Tuning a nanobody against a type I restriction-modification specificity domain

The target is a Eubacteriales protein containing a type I restriction-modification DNA specificity domain: MFGDPFNDEKGYGIKKLGEVTEVNPKKSEIKELDKDLIVSFVPMDRVSEKGEFAPELSKPISEVYNGFTYFKDNDVLFAKITPCMENGKGAIAINLSNGIGFGSTEFHVLRPIKDNSNPYWIYHLTTLIEFRRLAERKMTGSAGQKRVPTDFLNNVEVVIPPIELQNQFADFAKQVDKLKFILHLV

The starting binder is a 121-residue nanobody, numbered sequentially rather than by an antibody scheme: QVQLVESGGALVQPGGSLRLSCAASGFTISGFEMRWYRQAPGKEREWVAGINDKGNTAKYEDSVKGRFTISRDDARNTVYLQMNSLKPEDTAVYYCAKIDITPSGRTYYYWGQGTQVTVSS

Structure prediction before any mutation:
């Protein structure tokens, strides 16, 4: 239905991920906000290897604006540092206080561009073993502190289905998550 | 239409306590940051306390920390400010505010009418 994200067998077209997402959006876009506004604070341990996301902590913007990575609702978080990257740490940011979050400097942020990509499709791409292996080959730095560079995310070529199909994928993914939750409670 | 109506302001002796209420209508407070501000005669309106949209984080201006407690009851669509150990410098009109973020990334405020708190011997 959705095709192979690394082999364009369906003919949807190959695009750079940076053409359909904004990688690491700049916090200057919120510089005019009230500095006392309460936002989510999301350290690495609030993001699982299975896409779980727990925005339980909150702080005023003034306490987190400097020294942390900025993101907002529907941004995709990608852990860039070893071993979190290899272990698959990442999630879609949801339920943020005032729709805004700050978190670990070890997150890369992939913001879907409206009508070009859906956060569920973008997150799905980042979970694929092929994607993670490509990312691993591009990691730089000293042992134990290797990181995926921003240029990898901007330039990695992936298949991008039409937005309507990505939205169908998102609907399926949401239903699967809902069923997993129900089964764990039963 | 968005409305915020504050109540509970009174004349009270130093060291006393008051509980302010802010009843909201025209919207549900769930999902929004709510705040208390105050304005003393001849001064600018100043932030006093805020509570996030989830109700799990409250922040306070330094001079009221440990004395004031903000809370929300989303089921009753009401925000509260419990004020203890009141001092004459707490004398002001107290305003409830709803905080919106515009699509352009700017903060917009909806204000109540205010309730007068007077602390004097």
């Amino acid at each position: 239905m959705f095709g192979d994200p690394f082999n364009d067998e369906k003919g949807y077209g190959i695009k750079k991920l940076g053409e359909v997402t904004e990688v690491n959006p700049k916090k200057s876009e919120i510089k005019e906000l009230d500095k006392d506004l309460i936002v989510s604070f999301v350290p690495m341990d609030r993001v699982s290897e299975k896409g779980e996301f727990a925005p339980e902590l909150s702080k005023p913007i003034s306490e987190v604006y400097n020294g942390f990575t900025y993101f907002k609702d529907n941004d995709v978080l990608f852990a860039k540092i070893t071993p979190c990257m290899e272990n698959g740490k990442g999630a879609i940011a949801i339920n943020l206080s005032n729709g805004i979050g700050f978190g670990s400097t070890e997150f890369h942020v992939l913001r879907p561009i409206k009508d070009n990509s859906n956060p569920y499709w973008i997150y799905h791409l980042t979970t694929l073993i092929e994607f993670r292996r490509l990312a691993e080959r591009k990691m730089t730095g000293s042992a134990g502190q290797k990181r995926v560079p921003t240029d990898f995310l901007n330039n990695v070529e992936v298949v991008i289905p039409p937005i309507e199909l990505q939205n169908q994928f998102a609907d399926f993914a949401k239903q699967v998550d809902k069923l997993k939750f129900i089964l764990h409670l039963v | 239409q968005v409305q915020l109506v504050e109540s509970g302001g009174a004349l009270v002796q130093p060291g006393g306590s008051l509980r302010l209420s802010c009843a909201a209508s025209g919207f549900t407070i769930s999902g929004f940051e709510m705040r208390w501000y105050r304005q003393a005669p001849g001064k600018e309106r100043e932030w006093v306390a805020g509570i996030n949209d989830k109700g799990n984080t409250a922040k306070y201006e330094d001079s009221v920390k440990g004395r004031f407690t903000i809370s929300r009851d989303d089921a009753r669509n009401t925000v509260y400010l419990q004020m203890n150990s009141l001092k004459p410098e707490d004398t002001a009109v107290y305003y409830c505010a709803k905080i919106d973020i515009t699509p352009s990334g700017r903060t917009y405020y909806y204000w109540g009418q205010g309730t007068q708190v007077t602390v004097s011997s």

The target site combines a loop carrying L33, D34 and L37, a second loop spanning N95 to N98, and strand residues I38, S58 and P60. All structures and binding effects here are computed predictions, with nothing measured experimentally. Each round mutates the reference, meaning the best binder so far.

Round 1 is K59P+I99Y+R106H. In CDR2, binder K59 rests against target I38 and P60 and pairs with E63. In CDR3, I99 grazes target L37, and R106 grazes E32 and L33. Predicted association is strongly disfavored relative to the reference. No reliable pose emerges, possibly because proline distorts the backbone.

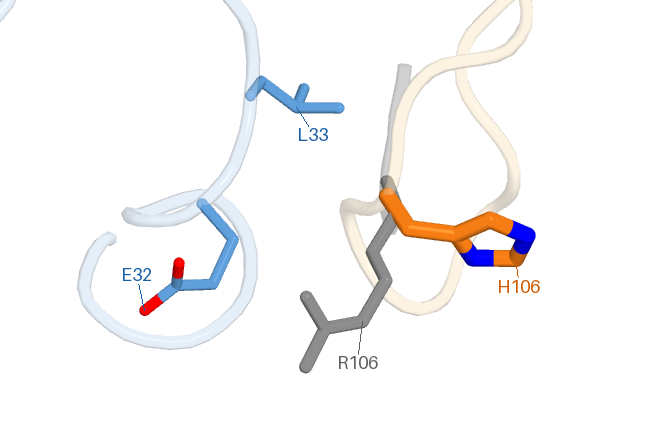
R106H on the reference pose near target E32 and L33, with the old side chain gray, the new one orange and target residues blue. In every panel, a dashed line is a polar contact in that particular model; the description keeps to bonds found in a majority of the models.

Round 2 is D53N+N56G+T107S. In CDR2, D53 hydrogen-bonds to target S97 and the N98 backbone, and N56 to the E56 backbone. CDR3's T107 bonds to the target D34 backbone. With these mutations, predicted affinity falls sharply. The binding geometry is unresolved, so even the conservative-looking swaps are suspects.

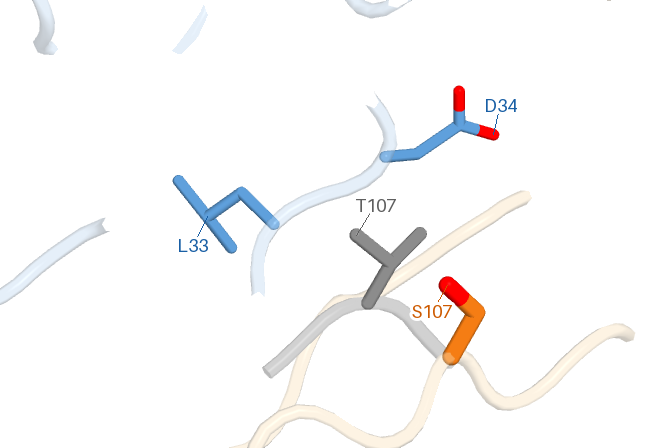
T107S on the reference pose, beside target L33 and D34.

Round 3 is E33H+D53S+R106N. CDR1's E33 hydrogen-bonds to target N98 and the I38 backbone, D53 holds target S97 and N98, and R106 is peripheral. As a result, computed affinity decreases steeply. No convincing complex forms, perhaps because the polar network around target N98 is disrupted.

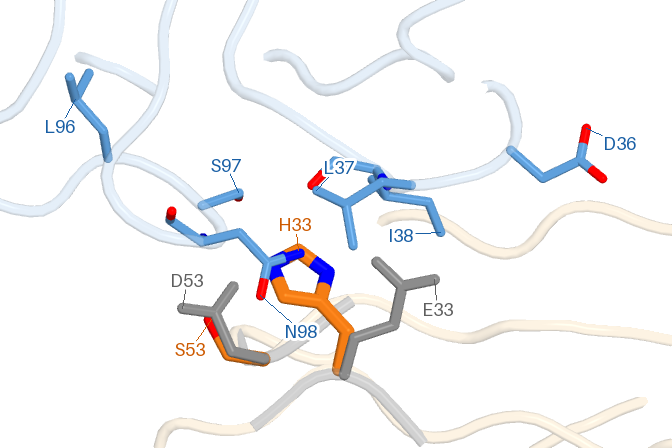
E33H+D53S on the reference pose, near target I38, S97 and N98.

Round 4 is R35T+K54M+T107H. CDR1's R35 forms a salt bridge with target D34, whose backbone T107 holds, while K54 bonds to the target N95 backbone. This binder is predicted to engage far less tightly than the reference. Its placement is uncertain, but changing both of those D34 partners may be costly.

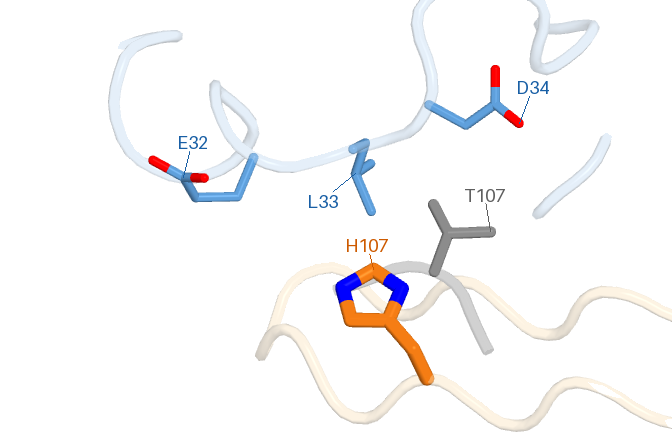
T107H on the reference pose, near target E32, L33 and D34.

Round 5 is D53N+T57I+T107R. CDR2's T57 lies against target I38 and S58, while D53 and T107 each grip a target loop. I'd call this a heavy loser for predicted binding. There is no dependable pose to explain it.

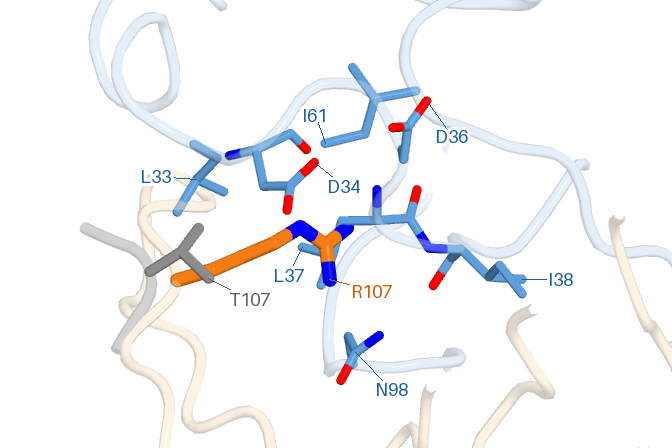
T107R on the reference pose, near target D34, D36 and L37.

Round 6 is E33D+N52D+Y109L. Binder E33 bonds to target I38 and N98, CDR2's N52 to target S58 and S97, and CDR3's Y109 to target D34. In terms of modelled binding, this is a big step backward. With no settled pose, I can only suggest that D33 lacks reach, or that D52 crowds negative charge beside binder D53.

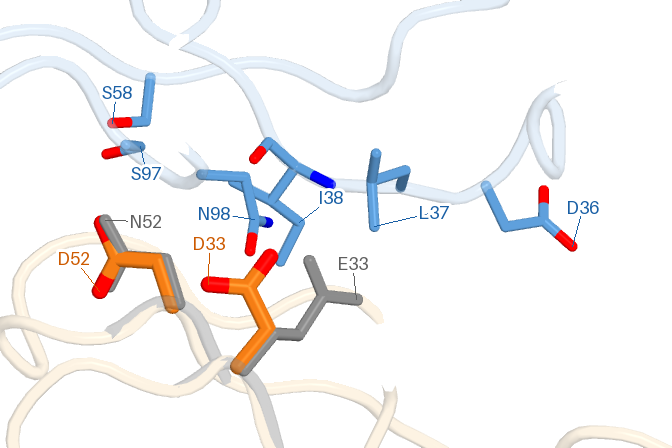
E33D+N52D on the reference pose, near target I38, S58, S97 and N98.

Round 7 is N52D+T57V+T107S. Binder N52 and T57 both meet target I38 and S58, and T107 meets target D34. Computed association is heavily disfavored relative to the reference. The pose is again undetermined. N52D and T107S both recur from earlier losses, though neither is isolated.

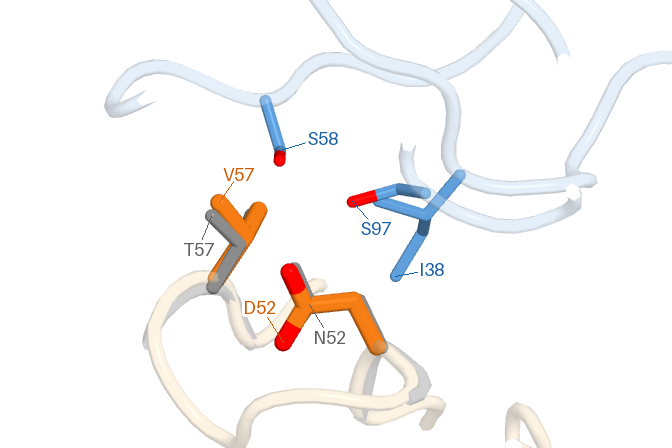
N52D+T57V on the reference pose, near target I38, S58 and S97.

Round 8 is N52M+I101T+Y109T. CDR3's I101 nestles against target L33, L37 and N98, while N52 bonds to target S58 and S97, and Y109 to target D34. With these changes, expected affinity drops a long way. No clear pose results, plausibly because methionine sacrifices hydrogen bonds and T101 covers the leucines poorly.

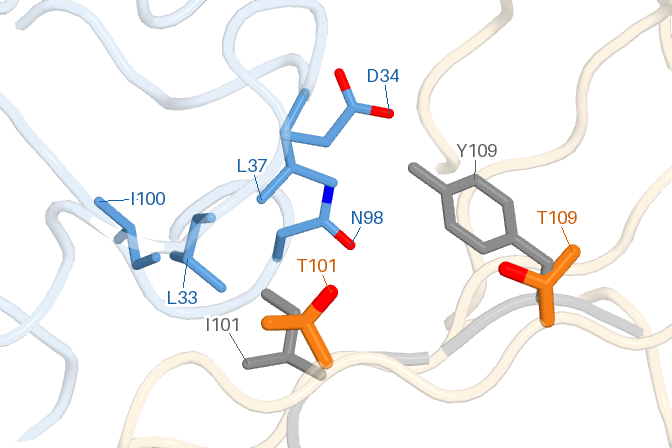
I101T+Y109T on the reference pose, near target L33, D34 and L37.

Round 9 is G105A+Y108K+Y109T, all in CDR3. G105 brushes target E32 and L33, Y108 has no lasting contact, and Y109 bonds to target D34. As a result, predicted affinity increases greatly, and this becomes the reference. A105 now sits against target I30, while K108 and T109 make no stable contact. A methyl meeting an isoleucine is an appealing explanation, but the mutations share the credit. The Y109 hydrogen bond appears dispensable here.

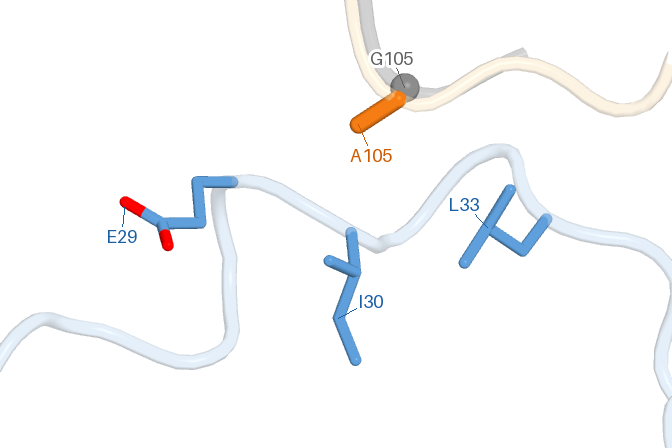
G105A beside target E29, I30 and L33.

Round 10 is R35K+K54A+N56D. Binder R35 pairs with target D34, K54 bonds to the target N95 backbone, and N56 now only skims target E56 and S58. This binder is expected to engage much less tightly than the reference. It has no trustworthy pose, so keeping a positive charge at 35 is not enough in this combination.

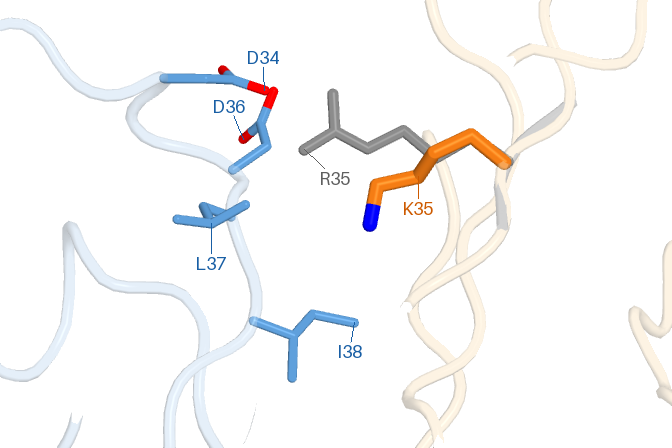
R35K on the reference pose, near target D34 and D36.

Round 11 is K54H+T57V+K59M. Binder K54 bonds to the target N95 backbone, and T57 touches target I38 and S58. Binder K59 touches target I38 and P60, without its earlier salt bridge. I'd call this a winner for predicted binding, and it becomes the reference. H54 leans on target N95 and bonds to the N95 and L96 backbones, V57 keeps target S58, and M59 spreads across target I38, S58, K59 and P60. Methionine probably suits that partly hydrophobic surface better than an unpaired lysine, though histidine could matter as much.

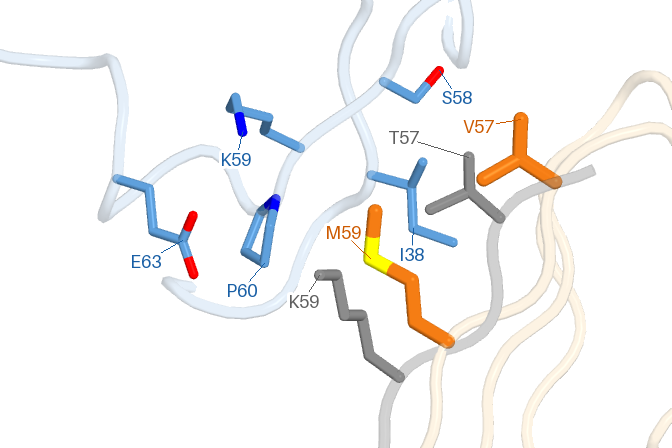
K59M+T57V beside target I38, S58, K59 and P60.

Round 12 is E33V+R35N+N52M. Binder E33 bonds to target I38 and N98, R35 pairs with target D34, and N52 bonds to target S97. For predicted binding, this is a major step back from the reference. No credible pose remains, likely because so much polar anchoring changes at once.

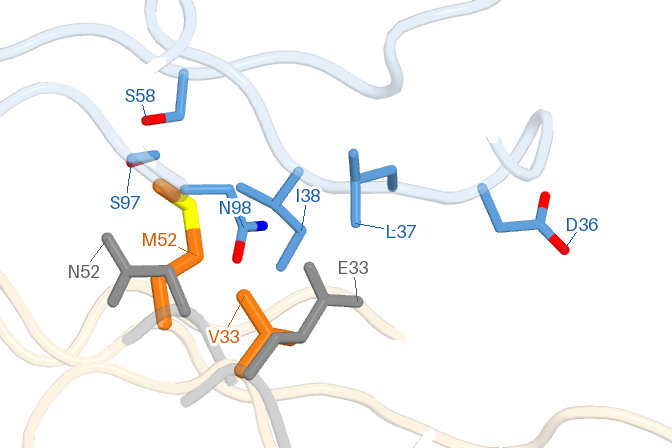
N52M+E33V on the reference pose, near target I38, S97 and N98.

Round 13 is H54Y+I101N+T107I. Binder H54 holds target N95 and L96, I101 covers target L33 and L37, and T107 bonds to target D34. Modelled association is strongly disfavored relative to the reference. The geometry is unclear, but asparagine is a poor partner for leucines, and isoleucine lacks threonine's hydroxyl.

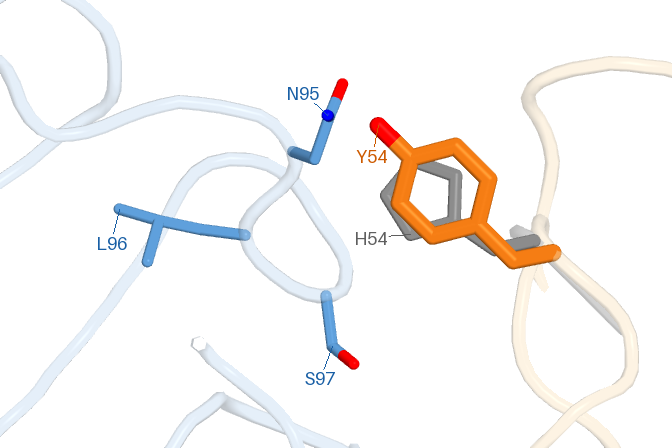
H54Y on the reference pose, near target N95, L96 and S97.

Round 14 is H54L+I101R+T107I, replacing the same partners of target N95, L33, L37 and D34. With this set, predicted affinity falls steeply. The binder adopts a different pose, where L54 and I107 lack persistent contacts and R101 bonds to the target T127 backbone, close to the like charge of target R132. The original leucine patch probably accommodates arginine badly.

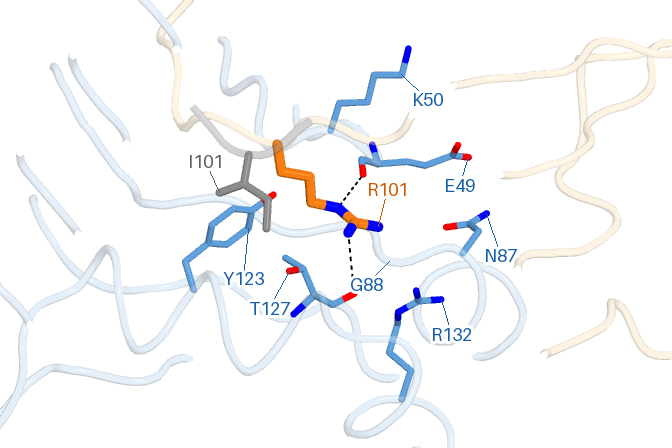
I101R near target T127 and R132, with the old binder laid onto the new pose.

Round 15 is I101L+R106G+T107N. Binder I101 covers the target leucines, R106 now rests on target E32, and T107 holds target D34. As a result, computed affinity decreases greatly. No firm pose emerges, and altered side-chain shape or a floppier CDR3 could be responsible.

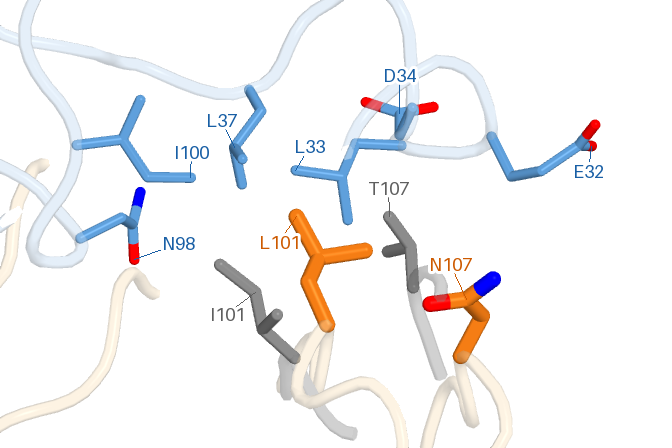
I101L+T107N on the reference pose, near target L33, D34 and L37.

The best design comes from round 11, carries K54H+T57V+K59M+G105A+Y108K+Y109T, and is predicted to bind far better than the start, with a confidently modelled interface: QVQLVESGGALVQPGGSLRLSCAASGFTISGFEMRWYRQAPGKEREWVAGINDHGNVAMYEDSVKGRFTISRDDARNTVYLQMNSLKPEDTAVYYCAKIDITPSARTKTYWGQGTQVTVSS

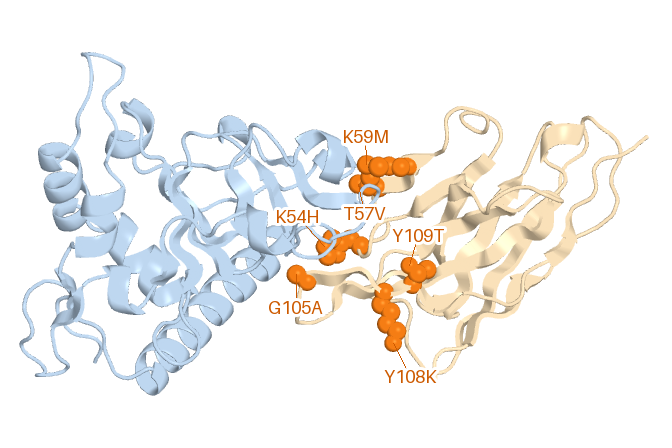
The final complex, with the target pale blue, the binder pale orange and side chains that differ from the start as orange spheres.

The predictions favor a binder that keeps its polar anchors: E33 for target N98 and the I38 backbone, R35 for the charge of target D34, T107 for that residue's backbone, and N52 and D53 for target S97 and N98. They also favor hydrophobic I101 over target L33 and L37.

Around that core, they favor a small nonpolar A105 against target I30, a hydrogen-bonding H54 along target N95 and L96, and nonpolar V57 and M59 on the target's strands. Combinations that put proline at 59, or replace I101 or an anchor even conservatively, all fare badly and are best avoided. Every mutation comes in a group, so these preferences for single positions remain inferences.